# Tuning an antibody against NifW, variant by variant

The target is NifW, the nitrogenase-stabilizing/protective protein of Gloeothece citriformis. Its binding site is mostly helical, with a short loop, and mixes hydrophobic and charged side chains.

Target sequence: MMTTAKTFAEFKTLTDTEDYLQFFGIAYDQGFVNVNRLHILKQFSKLIEEVDAAFPTLSETEKLEKYGQAFEEAYELFKTSSPLETKLFKVFQEKPKDVVFLKDLTK

Starting antibody Fv: VH: QVQLQESGAGLVKPSETLSLTCGVAGGSISDAYLSWIRQPPGKGLEWIGEIKYTGSTLYNPSLKSRVTISVDTSKSQFSLKLSSVTAADTAVYYCARLVVTLMENQTEEYWGQGTLVTVSS VL: DIQMTQSPSILSASVGDRVTITCRASQSDFYIFAWYQQKPGKAPTLVIYDILSSVSGVPSRFSGTESGTEFTLTISSLQPDDFATYYCQQHYKDTMTFGQGTKLEIK

In silico complex, binder last:
């Protein structure tokens, strides 16, 4: 398996839902993406805003790990019949690996 | 600056096929949603469908049986065919290009000027 | 399918007024909403797109809000250039629907 370096600079240039799926290495169904592209993108936009608020001190590499999780959860959300009712996302339930937030220590 | 221009016959006979081409200048089509929208004279807007440069399409369900949208990336063009037209298909036809870049907080959408297609014997 | 109501059909206002146009969906769902401005003889132009906070070249006096089944276009201080017809758009999966329009006229 060839390991490719993924950079935040490259991530920032992505535009289409398929580009994000390929960048994060997420397997996907093209027919599903054809119908849900912009909805997945809208949900991802909301999730990364929340990720940044919840984890303000992440390195760029750690951000990309959280963003990859967020994108996969956004993709999976639209397979359900009631996406608006989903309120728990795994990305917020797991700490980034090998990171301790200063706000967690000072309280 | 991105510019879009519709071209094709302005008069089409009933039961025949309406055929239009949209040329895209000043921007890539590979990052974009490429759409056709129509507006009957004095009426509101109706989405016809969209295509990605890969050939993936979505069509308005009410028109789907009569619509084909295609893309020619080498010419930076995409096209609309609407078969079996009637007078109800008389409208101004617009092409449009939408690009959304989340991390740049940018939405760019450009429409062509529109072209009137009249369906009349 | 989900029905959409745009109101009012005609709105008379003066330069400097704050005006509000409403688009209402019949059910709560994951919609992408947009607002378009159209002047006579011209193509529509996008003024609000729900995925992002801004649309290139659109004055800051235009804003959009979503609450439950309603999404609203507000023009905070009406200018002469703003008299036009406005269309809302809802996008859900393979269904994209424009409202019937609101004509914004000089009082």
């Amino acid at each position: 398996m060839m390991t490719t370096a993924k950079t935040f600079a490259e991530f920032k240039t992505l535009t289409d839902t398929e580009d994000y799926l390929q960048f994060f290495g997420i397997a996907y169904d093209q027919g599903f993406v054809n119908v849900n592209r912009l909805h997945i993108l809208k949900q991802f936009s909301k999730l990364i805003e929340e990720v940044d608020a919840a984890f303000p001190t992440l390195s760029e590499t750690e951000k990309l790990e959280k963003y990859g999780q967020a994108f996969e959860e956004a993709y999976e959300l639209f397979k359900t019949s009631s996406p608006l009712e989903t309120k728990l996302f795994k990305v917020f339930q797991e700490k980034p690996k090998d990171v301790v937030f200063l706000k967690d220590l000072t309280k | 600056q991105v510019q879009l221009q519709e071209s094709g016959a302005g008069l089409v006979k009933p039961s025949e096929t309406l055929s239009l081409t949209c040329g895209v200048a000043g921007g890539s089509i590979s990052d974009a949603y490429l759409s056709w929208i129509r507006q009957p004279p004095g009426k509101g807007l109706e989405w016809i469908g969209e295509i990605k440069y890969t050939g993936s399409t979505l069509y308005n369900p009410s028109l789907k049986s009569r619509v084909t949208i295609s893309v020619d990336t080498s010419k930076s063009q995409f096209s609309l065919k609407l078969s079996s037209v009637t007078a109800a298909d008389t409208a101004v036809y617009y092409c449009a290009r939408l690009v959304v870049t989340l991390m740049e907080n940018q939405t760019e959408e450009y429409w062509g000027q529109g072209t009137l297609v009249t369906v009349s014997s | 399918d989900i029905q959409m109501t745009q109101s009012p059909s005609i709105l008379s206002a003066s330069v400097g007024d704050r005006v509000t146009i409403t688009c209402r969906a019949s059910q709560s769902d994951f919609y992408i909403f947009a607002w378009y401005q159209q002047k006579p003889g011209k193509a529509p132009t996008l003024v609000i797109y729900d995925i992002l906070s801004s649309v290139s070249g659109v004055p800051s006096r235009f804003s959009g809000t979503e609450s439950g089944t309603e999404f609203t276009l507000t023009i905070s201080s009406l200018q002469p250039d703003d008299f036009a017809t406005y269309y809302c758009q809802q996008h859900y999966k393979d269904t994209m629907t424009f409202g019937q329009g609101t004509k914004l006229e000089i009082k």

Every structure and outcome here is computed, and none is measured. Numbering runs sequentially along each chain, and each variant is compared with the baseline, the best design so far.

## Light-chain F30N

Light-chain Phe30, in CDR-L1, rests against target Phe78 and Leu84, and its backbone hydrogen-bonds to target His39. Is predicted binding lower or higher after F30N?

Result: Neither; essentially the same. Asparagine keeps the backbone bond and touches target Phe78 and Pro83, so the aromatic ring seems dispensable. The baseline stays.

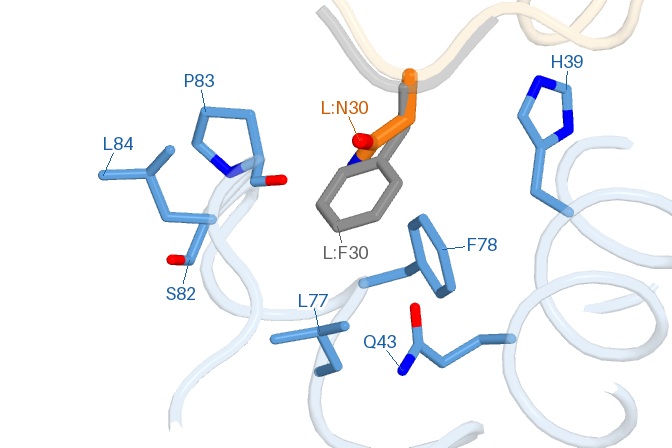
Light-chain F30N near target His39, Phe78 and Leu84, with the old side chain gray, the new one orange and target residues blue. Dashes in these pictures mark polar contacts in a single prediction; some don't hold up in repeat predictions, and the text doesn't count them.

## Light-chain K93I

Light-chain Lys93, in CDR-L3, touches target Val35 and makes a backbone hydrogen bond to target His39. Judge the K93I variant: does predicted binding drop?

Result: Yes, it drops steeply, and lysine stays. The complex cannot be modelled reliably, so no contacts explain the loss. Isoleucine's branched side chain may suit this loop poorly.

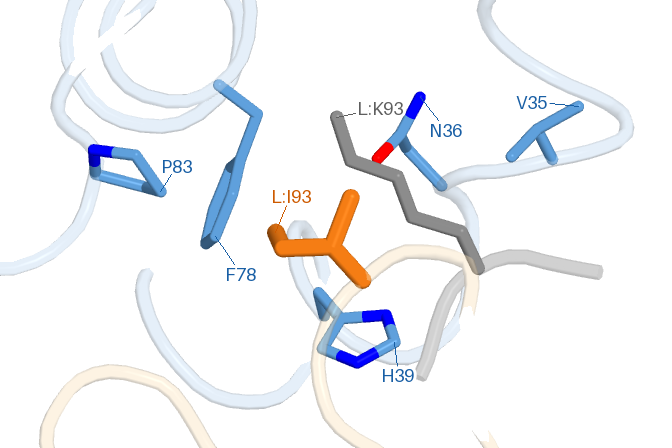
Light-chain K93I near target Val35, Asn36 and His39.

## Light-chain F30H

Histidine puts a polar ring in place of light-chain Phe30, which contacts target His39, Phe78 and Leu84. True or false: F30H is predicted to outperform the baseline.

Result: False, the two tie. Histidine holds on to target His39 and Phe78 and hydrogen-bonds to Thr86, while light-chain Glu66 loses its salt bridge to target Lys42. These changes may cancel, and the baseline stands.

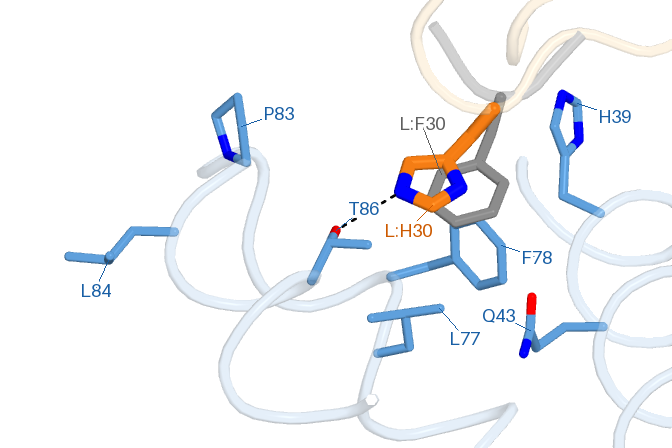
Light-chain F30H near target His39, Phe78 and Thr86.

## Light-chain Y31S

Light-chain Tyr31 hydrogen-bonds to target Lys42 through its backbone. Evaluate Y31S: is it predicted to be a better binder, a worse one, or equivalent?

Result: Equivalent, so tyrosine stays. Serine makes the same backbone bond, which probably explains why the ring is not missed.

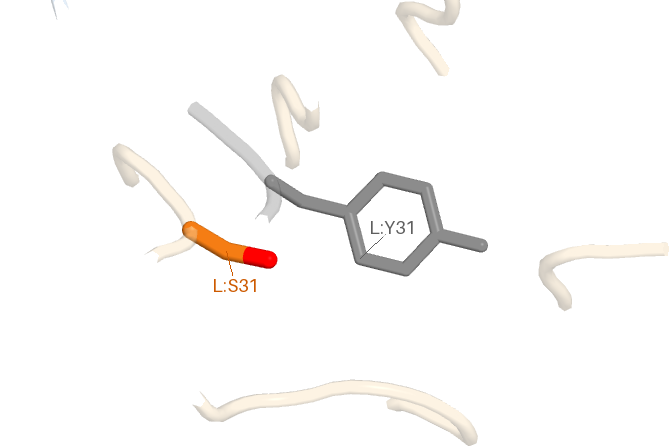
Light-chain Y31S, with no target residue close enough to draw.

## Heavy-chain M103E

Heavy-chain Met103, in CDR-H3, lies against target Phe11 and Lys12. Is modelled binding lower or higher after M103E?

Result: Far lower, and the mutation is dropped. Glutamate still touches target Lys12 but loses Phe11. Even beside a lysine, a negative charge appears a poor substitute for hydrophobic packing.

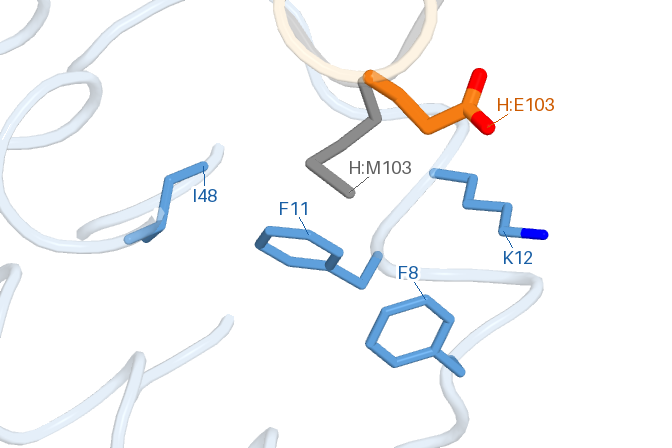
Heavy-chain M103E near target Phe8, Phe11, Lys12 and Ile48.

## Heavy-chain K52Y/light-chain F30N

Heavy-chain Lys52, in CDR-H2, forms a salt bridge with target Asp16 and leans on Arg37. Light-chain Phe30 contacts target His39, Phe78 and Leu84. Judge K52Y/F30N: does predicted binding drop?

Result: No, it climbs slightly, and both mutations enter the baseline. The tyrosine hydrogen-bonds to target Asp16 and lies against both it and Arg37, while the asparagine touches target Leu84. Since F30N alone ties, K52Y is the likelier contributor, perhaps because it engages the aspartate without placing a positive charge beside the arginine.

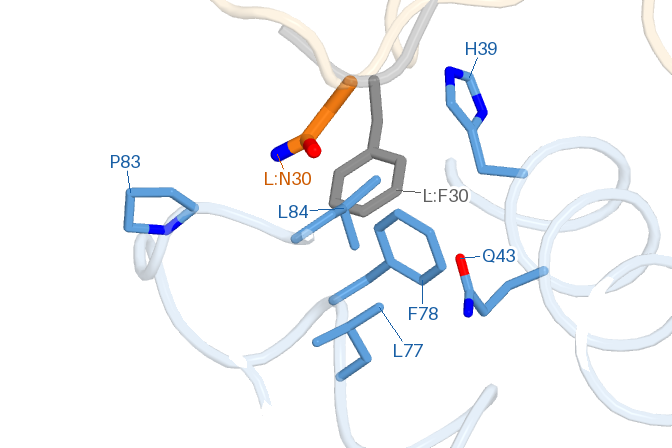
Light-chain F30N near target His39, Phe78 and Leu84.

## Light-chain D50E

Light-chain Asp50, in CDR-L2, sits against target Lys42 in a salt bridge. True or false: D50E is expected to bind better than the baseline.

Result: False, it underperforms, so aspartate stays. Glutamate carries the same charge but makes no lasting target contact. Its extra methylene probably moves the carboxylate out of position.

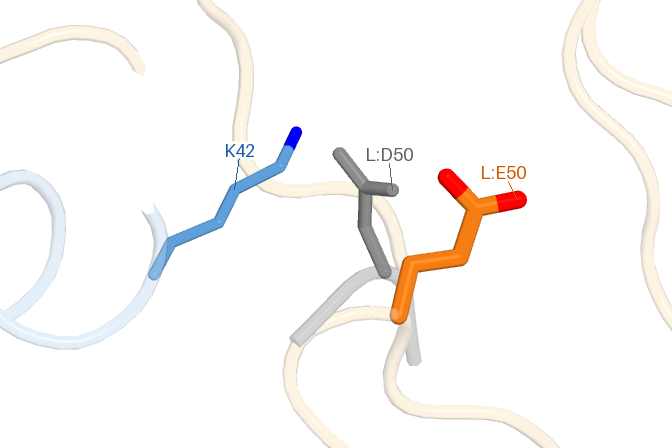
Light-chain D50E beside target Lys42.

## Heavy-chain M103V

In this baseline, heavy-chain Met103 reaches target Phe11, Lys12 and Ile48. Evaluate M103V: better, worse or equivalent in predicted binding?

Result: Worse, and methionine is kept. Valine contacts target Phe11 and Lys12 but no longer Ile48, suggesting that reach matters as well as hydrophobicity.

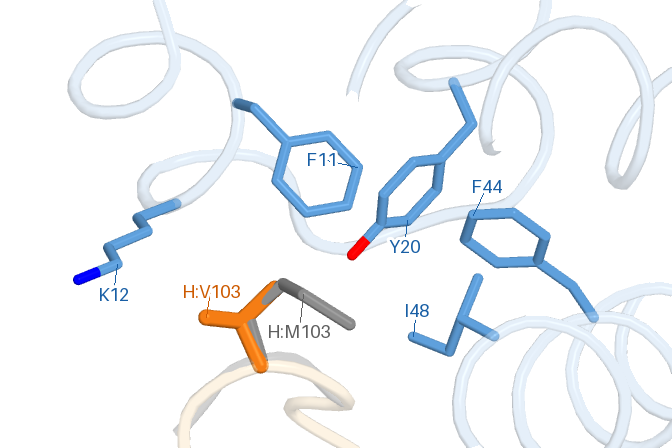
Heavy-chain M103V near target Phe11, Lys12 and Ile48.

## Light-chain Y92N

Light-chain Tyr92 only grazes target His39. Is computed binding lower or higher after Y92N?

Result: Neither; essentially the same. Asparagine is just as loosely engaged, so this side chain probably contributes little. The baseline is unchanged.

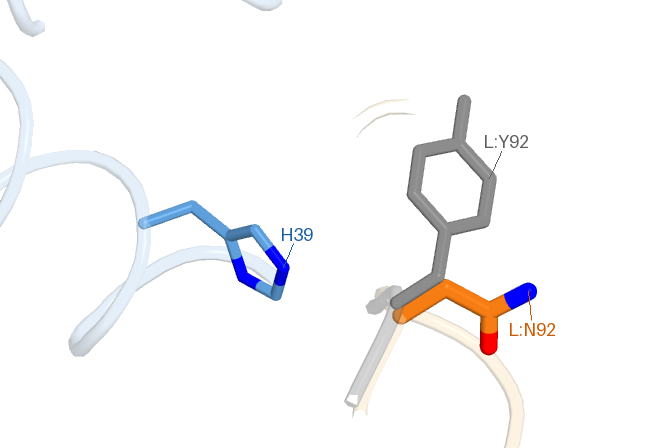
Light-chain Y92N beside target His39.

## Heavy-chain D31S/T101N/L102I

Heavy-chain Asp31, in CDR-H1, hydrogen-bonds to target Thr15 but sits near the target's negatively charged Asp16 and Asp19. Heavy-chain Thr101 brushes target Leu14 and Thr15, and heavy-chain Leu102 presses on target Leu41, Phe44 and Ser45. Judge D31S/T101N/L102I: does predicted binding drop?

Result: No, it climbs, and all three are carried forward. The serine touches target Thr15 and hydrogen-bonds to Asp16, the asparagine remains peripheral, and the isoleucine contacts target Leu41 and Phe44. Relief of charge repulsion is a plausible reason, though no variant separates the three mutations.

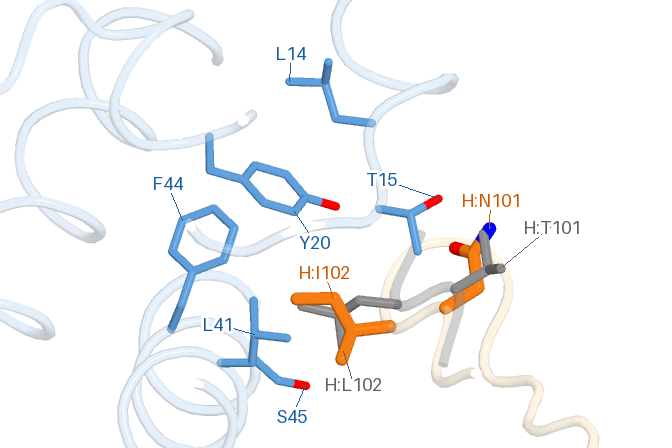
Heavy-chain T101N/L102I near target Leu14, Thr15, Leu41 and Phe44.

## Heavy-chain Y52N/light-chain Y92L

Heavy-chain Tyr52 hydrogen-bonds to target Asp16 and rests on Arg37, while light-chain Tyr92 skims target His39. True or false: Y52N/Y92L is predicted to beat the baseline.

Result: False, they tie, and neither mutation is kept. Both new side chains make only glancing contact. Heavy-chain Tyr33 picks up target Asp16 and Glu18, which may compensate.

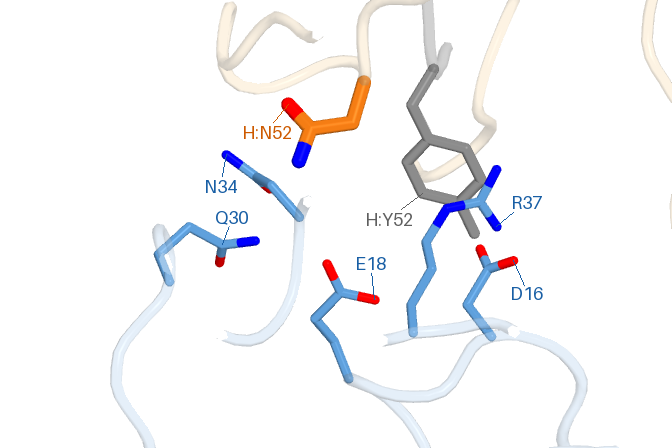
Heavy-chain Y52N near target Asp16, Glu18 and Arg37.

## Heavy-chain S31N/Y52N

Heavy-chain Ser31 and Tyr52 both hydrogen-bond to target Asp16, and touch target Thr15 and Arg37 respectively. Evaluate S31N/Y52N: is it modelled as a better, worse or equivalent binder?

Result: A far worse binder, so the baseline holds. Heavy-chain Asn31 hardly meets the target, and heavy-chain Asn52 bonds to target Glu18 instead. Heavy-chain Tyr53 also lets go of target Asp16, and this collective retreat from the aspartate may explain the fall. Y52N is tolerated alongside light-chain Y92L, which points to S31N or the pairing.

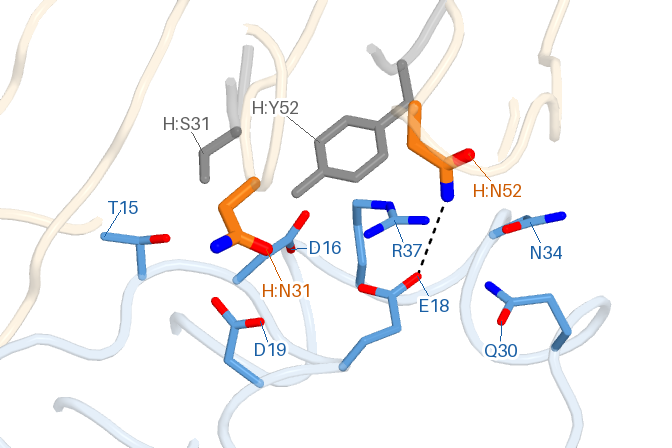
Heavy-chain S31N/Y52N near target Thr15, Asp16, Glu18 and Asp19.

## Light-chain K93G

Light-chain Lys93 holds target His39 through a backbone hydrogen bond. Is predicted binding lower or higher after K93G removes its side chain?

Result: Neither; about the same, and lysine stays. Glycine preserves the backbone bond. This suggests that the loss with K93I comes from adding isoleucine more than from removing lysine.

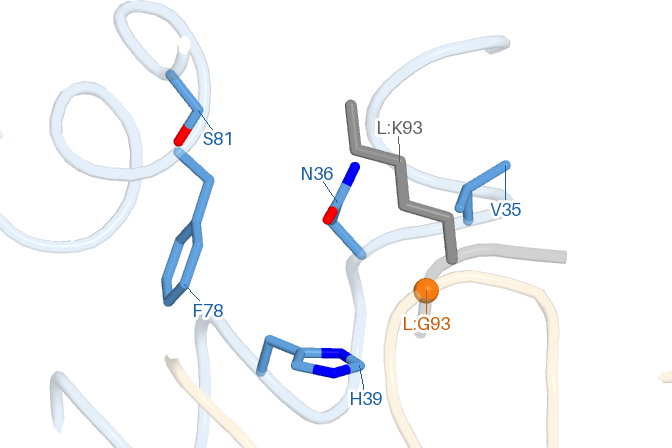
Light-chain K93G near target Val35, Asn36 and His39.

## Heavy-chain L58Q/light-chain S28Y/K93S

Heavy-chain Leu58 brushes target Asn34 and Val35. Light-chain Ser28 has no stable target contact, and light-chain Lys93 bonds to target His39. Judge L58Q/S28Y/K93S: does predicted binding drop?

Result: Yes, it probably drops, and none is adopted. The glutamine stays marginal and the tyrosine hydrogen-bonds to target Glu85, but light-chain Ser93 lacks the bond to target His39. Light-chain His91 also loses target Leu38. Those losses may outweigh the gain, though no single mutation can be blamed.

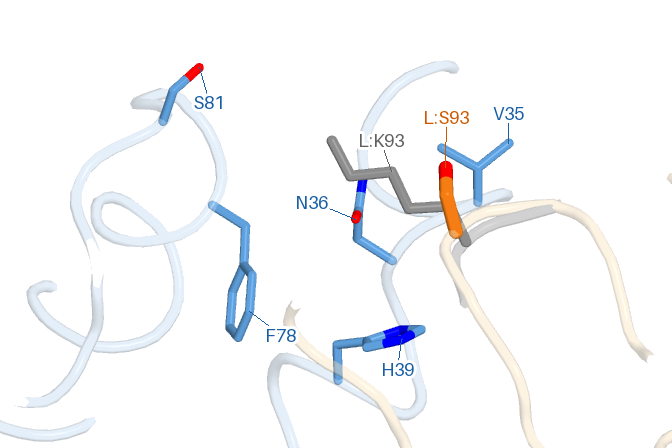
Light-chain K93S near target Val35, Asn36 and His39.

## Heavy-chain Q106L

Heavy-chain Gln106, in CDR-H3, makes no consistent contact with NifW. True or false: Q106L is predicted to outperform the baseline.

Result: True, it does, and it becomes the baseline. Leucine makes no consistent contact either, so the interface does not explain the gain. An effect on the loop's shape is one possibility.

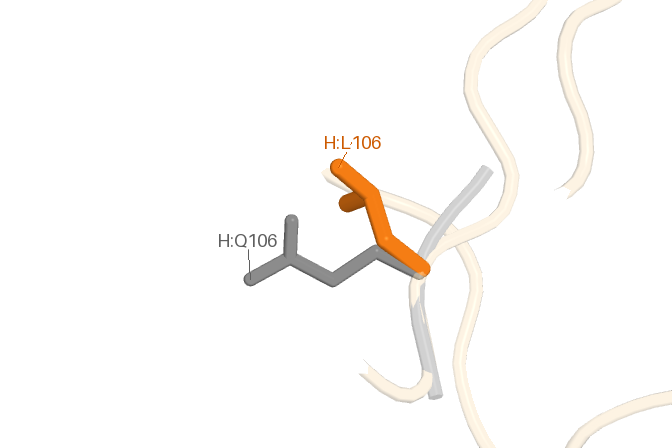
Heavy-chain Q106L, with no target residue close enough to draw.

## Heavy-chain D31S/K52Y/T101N/L102I/Q106L with light-chain F30N

This combination is the best design overall. Its interface is modelled with confidence, and it is predicted to bind far better than the start.

Final sequence: VH: QVQLQESGAGLVKPSETLSLTCGVAGGSISSAYLSWIRQPPGKGLEWIGEIYYTGSTLYNPSLKSRVTISVDTSKSQFSLKLSSVTAADTAVYYCARLVVNIMENLTEEYWGQGTLVTVSS VL: DIQMTQSPSILSASVGDRVTITCRASQSDNYIFAWYQQKPGKAPTLVIYDILSSVSGVPSRFSGTESGTEFTLTISSLQPDDFATYYCQQHYKDTMTFGQGTKLEIK

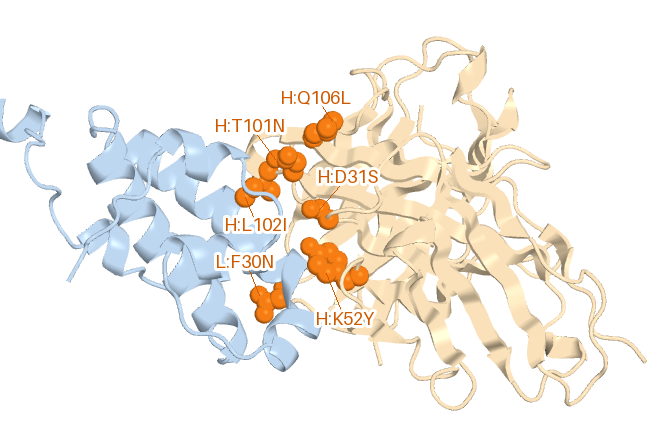
The whole final complex, with NifW pale blue, the antibody pale orange and side chains that differ from the start as orange spheres.

## What NifW wants from a binder

Around target Asp16, the predictions favor neutral hydrogen-bond donors: heavy-chain Ser31, Tyr52 and Tyr53. On the hydrophobic surface they favor a long nonpolar side chain, heavy-chain Met103, against target Phe11, with leucine or isoleucine at heavy-chain 102 against target Phe44. Away from the contacts, they prefer leucine to glutamine at heavy-chain 106.

Target Leu38, His39 and Lys42 anchor the light chain. The favored arrangement has packing from light-chain Ile32, Ile51 and His91, a salt bridge from the short light-chain Asp50, and backbone hydrogen bonds from light-chain 30, 31, 91 and 93. Light-chain 30, 31 and 92 tolerate the replacements tried.

The predictions argue against glutamate or valine at heavy-chain 103, paired asparagines at heavy-chain 31 and 52, a longer acid at light-chain 50, and isoleucine at light-chain 93.